Minibinder design against a cAMP-binding domain from Pedobacter planticolens

The chemical problem at this site is how to cover a long, mostly helical surface where aromatic and aliphatic side chains lie among histidines, small hydroxyl groups and charges. A binder has to bury the greasy parts without leaving polar groups stranded. The target is the cAMP-binding domain of a CRP protein or a regulatory subunit of cAMP-dependent protein kinases from Pedobacter planticolens, and the binder is a 68-residue minibinder. Every structure and binding outcome described here is computed rather than measured.

Target sequence: MDQSTLFARPNELRMISRRFLQEFTVSAEQVHYKKGQQWLASGQQSRDILLIEQGAMASSQHYRQTNCITMLWTAHDIIFSGESFFHQQPSQQDIWFLSDTTAYSINHRTVNALSAKYDDMHFILAYYLAEAFIRATRHSFMLTYHSPAEKLVYAQKEFHNSFNQLTREQQASFLNITRRTLSDLL

Starting binder sequence: DEELDELEANTKTQIKIDIAKVYAAYVLAKSTKDPKFRKFALKKLKEVLKDLEKELEKYEEVKEKKEE

The predicted pose of the binder on its target:
């Protein structure tokens, strides 16, 4: 697998060395999950990182008998629980598969070994941590300030491949609007 | 000792995480034409800078204990 198929391709990742990519690819394990399978349950820990090749994933959180979709991922996204991966703390969210998914899994020990050998691994981790923070910040702003129409545009623009796989109830929860409001906009 | 070594490693890791967040918040603030979003992003930047400062202080404390 080459650089263009494994990682999202912003200009910042063009400097990743071929030698690092070759070793990373050999160290990662291809895994397959079926729609509806859970990857990580609230209260559990995982020191693994997933890189989605094809498919979609979601996170959700329970509060007072409601189940809200908190984030969405699709091909070329990296999924991990930062609390679990870096600090061995339990996840507060469920993470599961919206569709049949092919991904590459790499564990914490392998990430540490690559980091000791290649500065590239440090750069990739920092890049994807920044991307995760950017996505969370944009989502928080959307929840706080966007009108319902703007919220739908946000979801269709930023999450097209995963948002459309949600039920109407799940879509409404992701945008924090009522099902009726969502239906009026569709 | 091994407890101090582990604490130092965890603190170094958190510093790297906070630095990535500082960079991300700056990019968000710089790249937007929406004044409301820019103000929101700058608020996040200030929050993360405080987190980074706290973690740097913790790191210095750990280093001082290891040198004793």
């Amino acid at each position: 697998m080459d650089q263009s198929t494994l990682f999202a391709r912003p200009n910042e990742l063009r400097m990743i060395s071929r030698r690092f990519l070759q070793e990373f690819t050999v160290s990662a394990e291809q895994v397959h999950y079926k729609k509806g399978q859970q990857w990580l349950a609230s209260g559990q820990q995982s020191r693994d990182i997933l890189l989605i090749e094809q498919g979609a994933m979601a996170s959700s959180q329970h509060y007072r008998q409601t189940n809200c979709i908190t984030m969405l991922w699709t091909a070329h996204d990296i999924i991990f629980s930062g609390e679990s991966f870096f600090h061995q703390q339990p996840s507060q969210q469920d993470i599961w598969f919206l569709s049949d998914t092919t991904a590459y899994s790499i564990n914490h020990r392998t990430v540490n070994a690559l980091s000791a050998k290649y500065d590239d691994m440090h750069f990739i981790l920092a890049y994807y941590l920044a991307e995760a923070f950017i996505r969370a910040t944009r989502h928080s702003f959307m929840l706080t300030y966007h009108s319902p129409a703007e919220k739908l545009v946000y979801a269709q623009k930023e999450f097209h491949n995963s948002f459309n796989q949600l039920t109407r109830e799940q879509q409404a929860s992701f945008l924090n609007i009522t099902r009726r409001t969502l239906s009026d906009l569709l | 000792d091994e407890e101090l070594d582990e604490l130092e490693a965890n603190t170094k890791t958190q510093i790297k995480i906070d630095i990535a967040k500082v960079y991300a918040a700056y990019v968000l603030a710089k790249s937007t034409k929406d004044p409301k979003f820019r103000k929101f992003a700058l608020k996040k930047l200030k929050e993360v800078l405080k987190d980074l400062e706290k973690e740097l202080e913790k790191y210095e404390e750990v280093k001082e204990k290891k040198e004793e």

The binder presents two helices. At the start, helix 1 runs from the target's Phe86 and His87 to its Phe133, Ile134 and Arg138, while helix 2 covers the target from Phe133 to Tyr145. Each mutant is made from, and compared with, the parent sequence, meaning the best design up to that point.

Gln14Met + Lys16Tyr is predicted to strengthen binding. In helix 1, Gln14 gives up a hydrogen bond to the target's His87, and methionine packs against Phe86 instead. Lys16 only grazed the target's His122, whereas tyrosine lies against His122 and Phe123. The binder's Thr13 and Ile17 gain contacts, while Ala24 and Leu28 lose some. Both swaps offer nonpolar surface to aromatic rings, which may explain the gain, but their contributions cannot be separated. This mutant becomes the parent sequence.

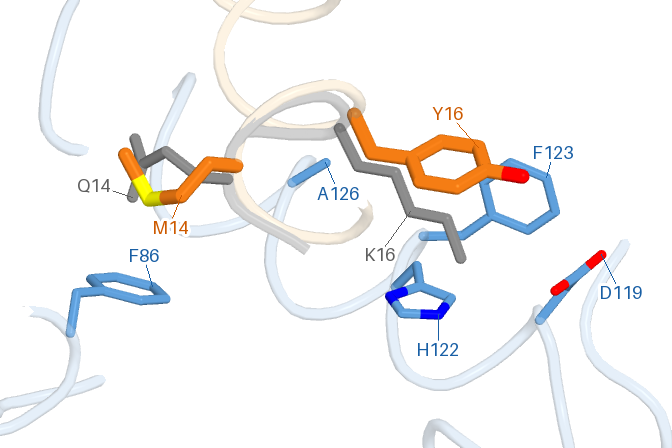
Gln14Met + Lys16Tyr near the target's Phe86, His122 and Phe123, with the old binder overlaid on the new pose, old side chains gray, new ones orange and target residues blue. Each close-up shows one of several predicted models, with close polar atoms joined by dashes; the discussion ignores those that don't recur across predictions.

With Glu6Ala + Phe40Pro, predicted affinity decreases sharply, and no reliable complex emerges. Glu6, early in helix 1, had formed a salt bridge with the target's Arg47, and Phe40 in helix 2 had rested on Thr137, Ser140 and Phe141. Alanine removes the charge, while proline removes the aromatic ring and tends to distort helices. Either could be responsible.

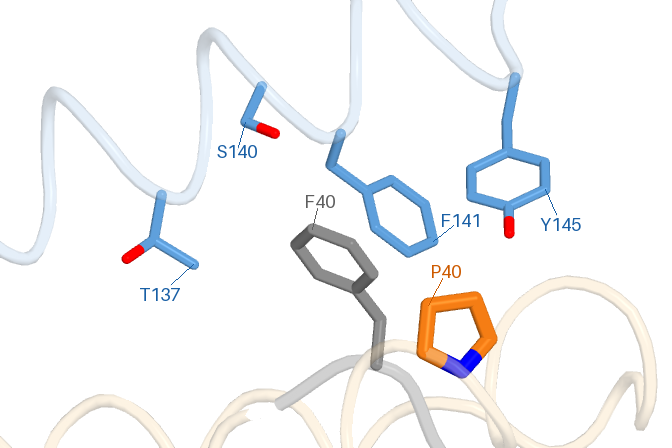
Phe40Pro beside the target's Thr137, Ser140, Phe141 and Tyr145.

Lys36Ala makes the modelled interaction weaker. This helix 2 lysine lies against the target's Phe141 and Tyr145, but alanine reaches only Phe141. A long side chain seems useful for spanning both rings, so the parent sequence keeps Lys36.

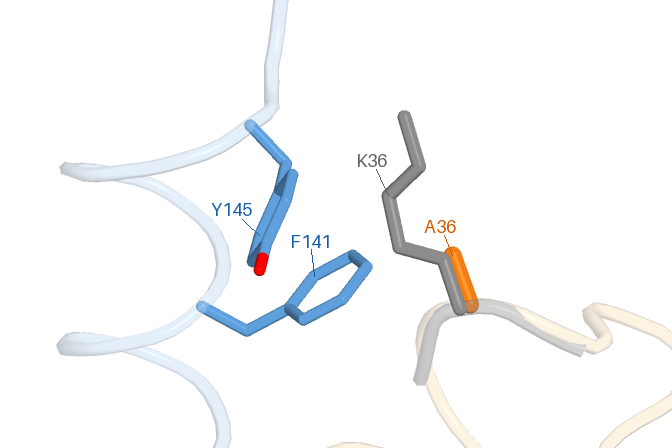
Lys36Ala with the target's Phe141 and Tyr145.

For Phe40His, the modelled interaction gets stronger. Histidine still packs against the target's Ser140 and Phe141, and it adds hydrogen bonds to Ser140 and to the backbone of Thr137 and Phe141. A flat ring with polar nitrogens appears to suit this partly polar spot better than a plain hydrocarbon ring. Elsewhere, the binder's Asn10, Met14 and Lys44 pick up the target's Phe86, His87 and Phe133, respectively. His40 is carried forward.

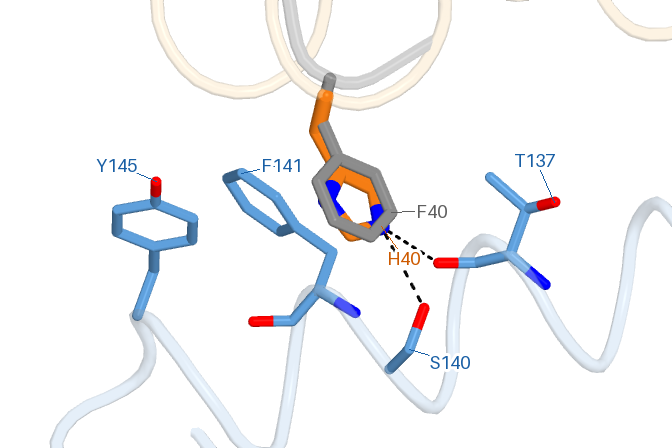
Phe40His among the target's Thr137, Ser140, Phe141 and Tyr145.

Phe37Lys is predicted to weaken binding greatly, leaving the binder without a dependable placement. The helix 2 phenylalanine had packed against the target's Arg138 and Phe141. Losing that broad ring is the likely cause, and a positive charge near the arginine may add to the cost.

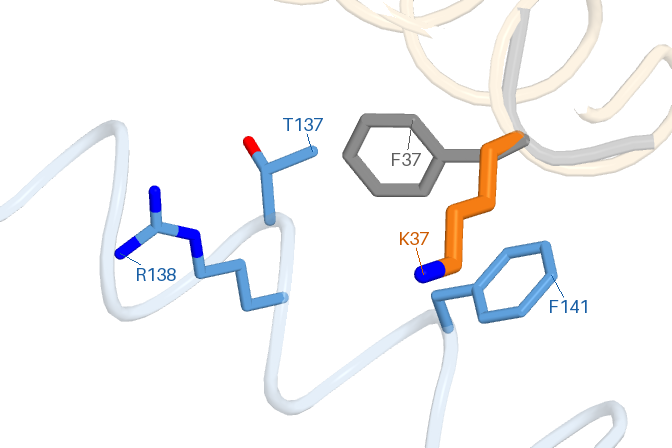
Phe37Lys next to the target's Thr137, Arg138 and Phe141.

Ala24Leu + Asp34Glu brings a large decrease in predicted affinity, and the bound arrangement becomes uncertain. Ala24 in helix 1 sits against the target's Ile134, while Asp34, in the binder's loop, only brushes Phe141. Crowding by leucine is a plausible cause, although this pair cannot establish it.

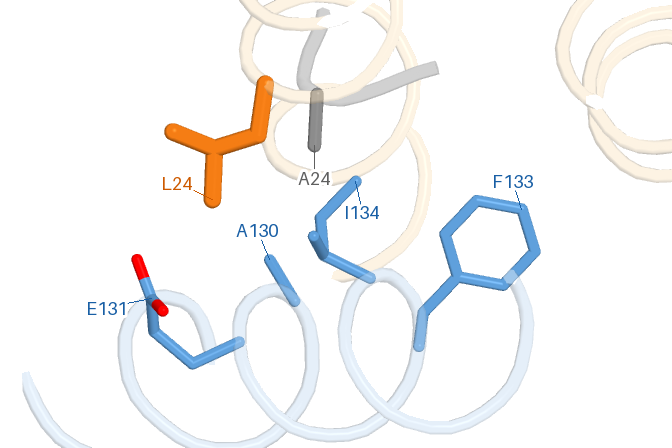
Ala24Leu near the target's Ala130, Phe133 and Ile134.

Ala24Ile on its own makes the modelled interaction much weaker, again with no trustworthy pose. Isoleucine is nonpolar like its neighbor on the target, Ile134, so size is the more likely problem. Together with the leucine mutant, this suggests that the helices meet too closely here for a bulky side chain.

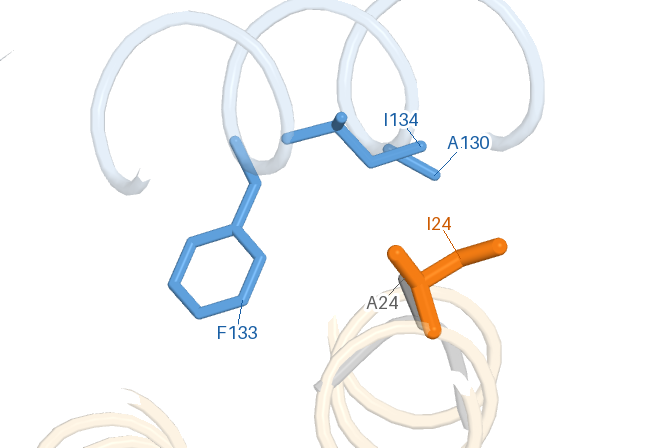
Ala24Ile facing the target's Ala130, Phe133 and Ile134.

Predicted affinity decreases steeply with Phe37Ala, and the model cannot settle on a complex. Alanine adds no charge and suits a helix, yet it fares badly, as lysine did. The shared explanation is probably the loss of the ring that covered the target's Arg138 and Phe141.

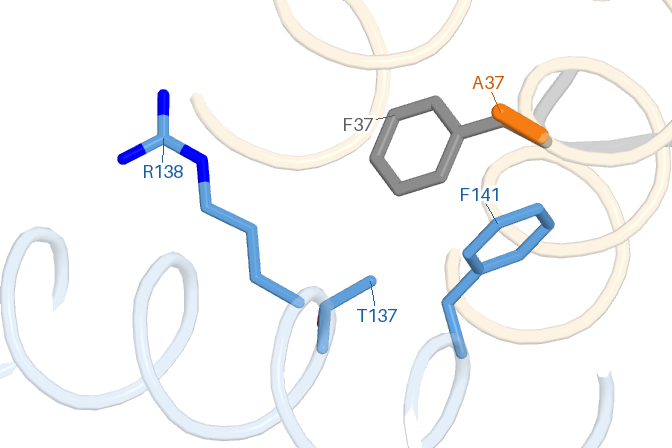
Phe37Ala with the target's Thr137, Arg138 and Phe141.

Ile17Lys + Lys36Glu is predicted to weaken binding severely, and no convincing pose remains. Ile17 in helix 1 had occupied a nonpolar patch formed by the target's Phe86, Ala126 and Leu129, where burying a charge should be costly. Glutamate at binder position 36 also shortens the side chain and reverses its charge beside Phe141 and Tyr145. Both swaps may contribute.

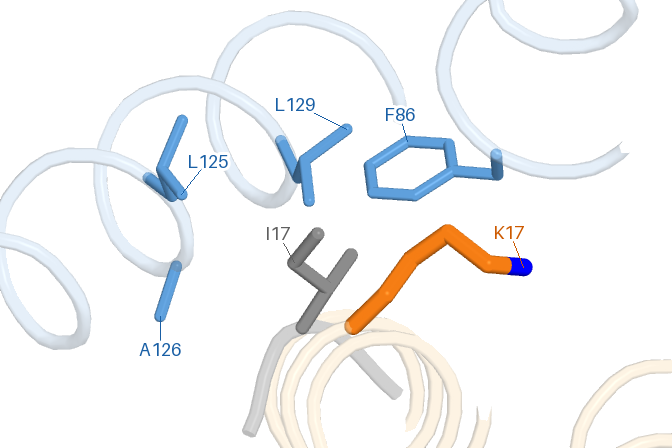
Ile17Lys amid the target's Phe86, Leu125, Ala126 and Leu129.

Under Glu6Gln, the modelled interaction gets far weaker. Glutamate had a salt bridge to the target's Arg47 and both hydrogen bonded and packed with His108. Glutamine merely skims His108 and Asn112, and the binder's Asn10 loses touch with Phe86. Since the two side chains are nearly the same size, the negative charge seems to be what secures this end of helix 1.

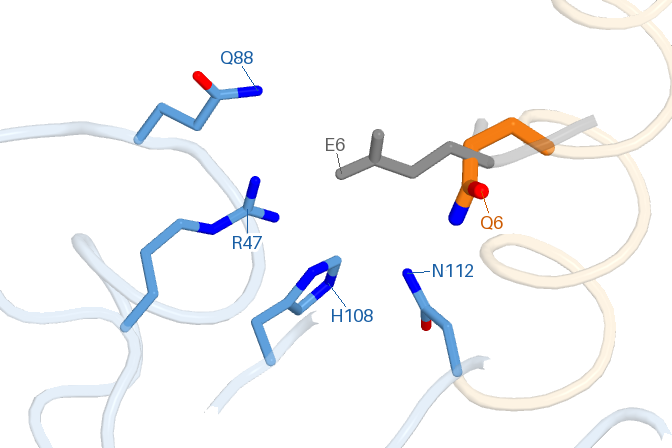
Glu6Gln near the target's Arg47, Gln88, His108 and Asn112.

Lys21Leu causes a large drop in predicted affinity, with the binder's position left unresolved. Lys21 in helix 1 packs against the target's Phe133, so a hydrophobic replacement might seem natural. Lysine, however, can lay its flexible chain along a ring while keeping its charged tip near the ring face or in water, which branched leucine cannot imitate.

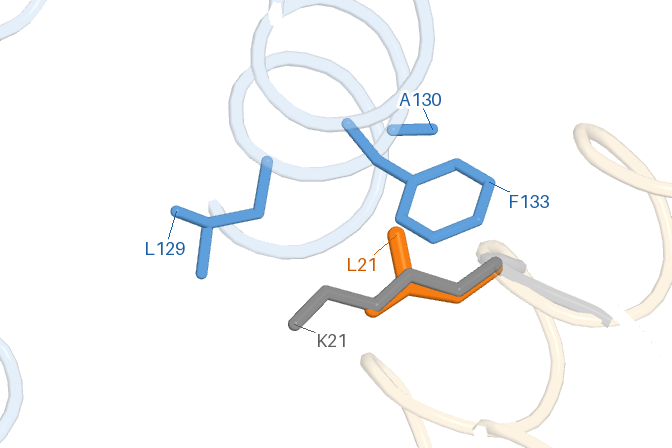
Lys21Leu beside the target's Leu129, Ala130 and Phe133.

Predicted affinity increases with Thr13Ser + Lys50Glu. Serine keeps threonine's hydrogen bond to the target's His122 but drops its packing on Phe86. Position 50, in helix 2, has no lasting target contact with either side chain. Meanwhile the binder's Lys12 gains a salt bridge to the target's Asp119, and Tyr16 and Ala24 re-establish packing on Phe123 and Phe133. The smaller serine may let helix 1 settle differently, but the contacts do not show which swap matters. Both enter the parent sequence.

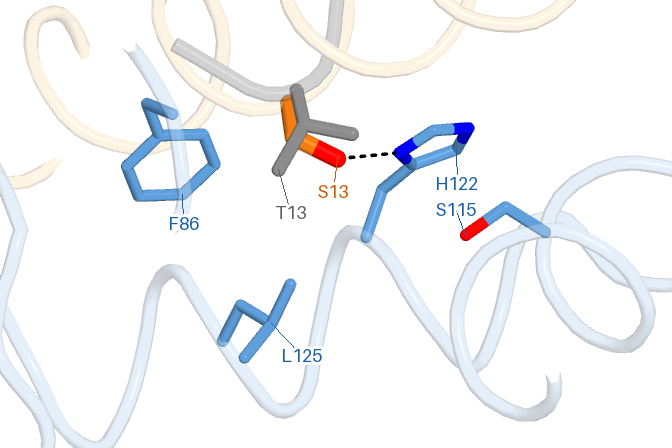
Thr13Ser with the target's Phe86, Ser115, His122 and Leu125.

Lys21Gln is predicted to weaken binding. Glutamine stays against the target's Phe133 and even adds a hydrogen bond to the backbone of Leu129, while the binder's Glu6 loses its hydrogen bond to His108. The new bond evidently does not compensate. As with leucine, lysine's length or charge may be what is missing.

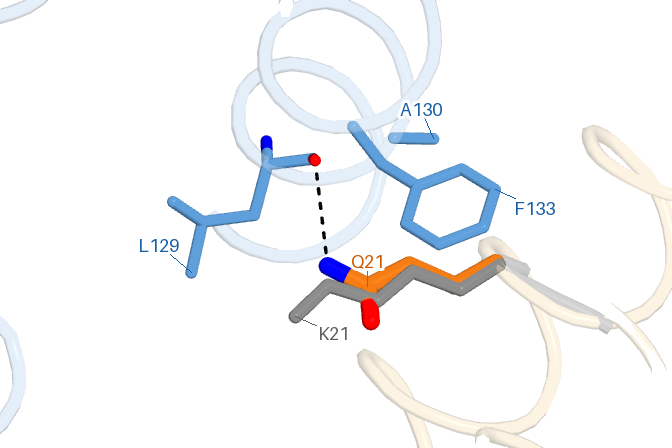
Lys21Gln alongside the target's Leu129, Ala130 and Phe133.

The swap Leu28Phe leaves the modelled interaction much weaker, without a credible docking arrangement. Leu28, late in helix 1, fits against the target's Ile134 and Thr137. A larger, rigid ring probably cannot be accommodated there, echoing the results one helical turn away at binder position 24.

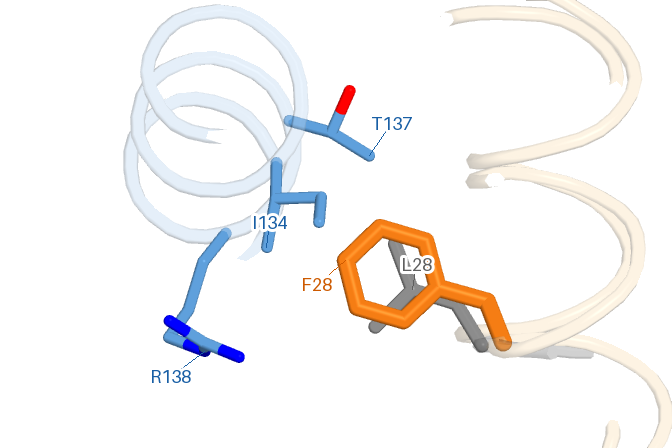
Leu28Phe near the target's Ile134, Thr137 and Arg138.

With Lys21Leu + Lys36Leu, predicted affinity decreases greatly. A pose does form, with Leu21 against the target's Ala130 and Phe133 and Leu36 against Phe141 and Tyr145, but the salt bridge from the binder's Lys12 to Asp119 disappears. The local packing does not explain so large a loss. Lys21Leu was already damaging in an earlier parent sequence, so little can be concluded about Leu36.

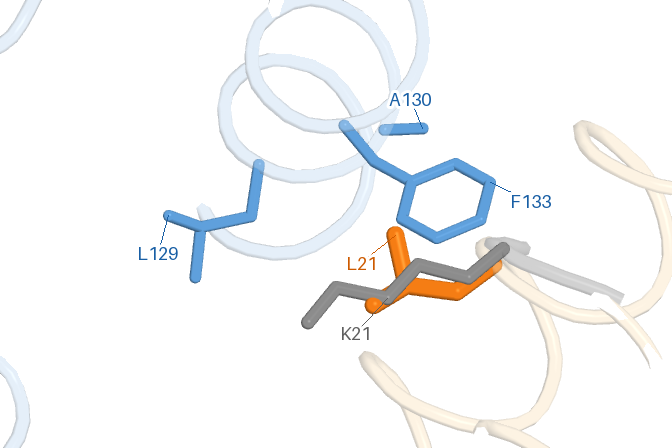
Lys21Leu with the target's Leu129, Ala130 and Phe133.

Ala9Ile is predicted to strengthen binding. Alanine, early in helix 1, hardly reaches the target's Ser115 and His122, whereas isoleucine packs against Asn112 and Ala116. The added bulk appears to fill space that was open at this end of the interface, and the swap is kept.

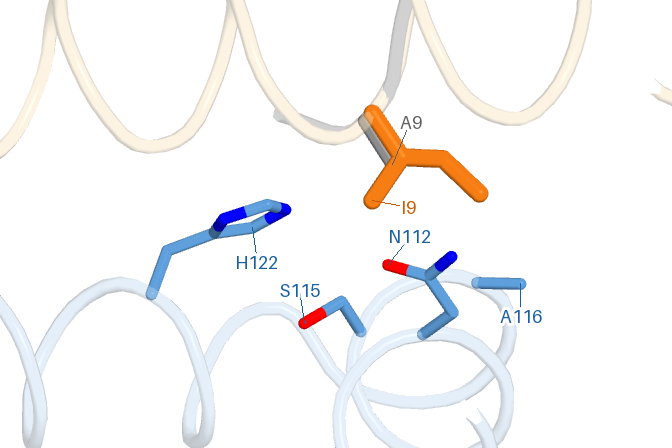
Ala9Ile among the target's Asn112, Ser115, Ala116 and His122.

The best design overall combines Ala9Ile + Thr13Ser + Gln14Met + Lys16Tyr + Phe40His + Lys50Glu. Its predicted binding is much stronger than that of the starting binder, and its interface is modelled with confidence.

Final binder sequence: DEELDELEINTKSMIYIDIAKVYAAYVLAKSTKDPKFRKHALKKLKEVLEDLEKELEKYEEVKEKKEE

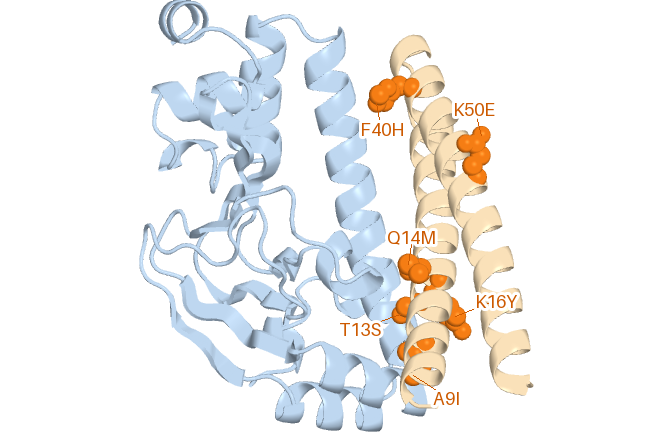
The whole final complex, with the target pale blue, the binder pale orange and side chains that differ from the start as orange spheres.

On helix 1, the predictions favor a negative charge at binder position 6 for the target's Arg47 and a larger aliphatic residue at 9 for Asn112 and Ala116. In the best model, Met14 and Ile17 cover the nonpolar patch around the target's Phe86, while Ser13 and Tyr16 meet His122 and Lys12 pairs with Asp119, though none of these was tested alone. Further along, the target's Phe133 and Ile134 are best served by lysine at 21, a small residue at 24 and leucine at 28.

On helix 2, the predictions favor a long side chain such as lysine at 36 across the target's Phe141 and Tyr145, an aromatic ring at 37 against Arg138 and Phe141, and histidine at 40 to combine packing with hydrogen bonds around Ser140. They argue against neutralizing the binder's Glu6, replacing Lys21 with leucine or glutamine, adding bulk at 24 or 28, trimming Lys36 and removing the ring at 37. A charge at 17 and proline at 40 also look risky, although each appeared only alongside another swap.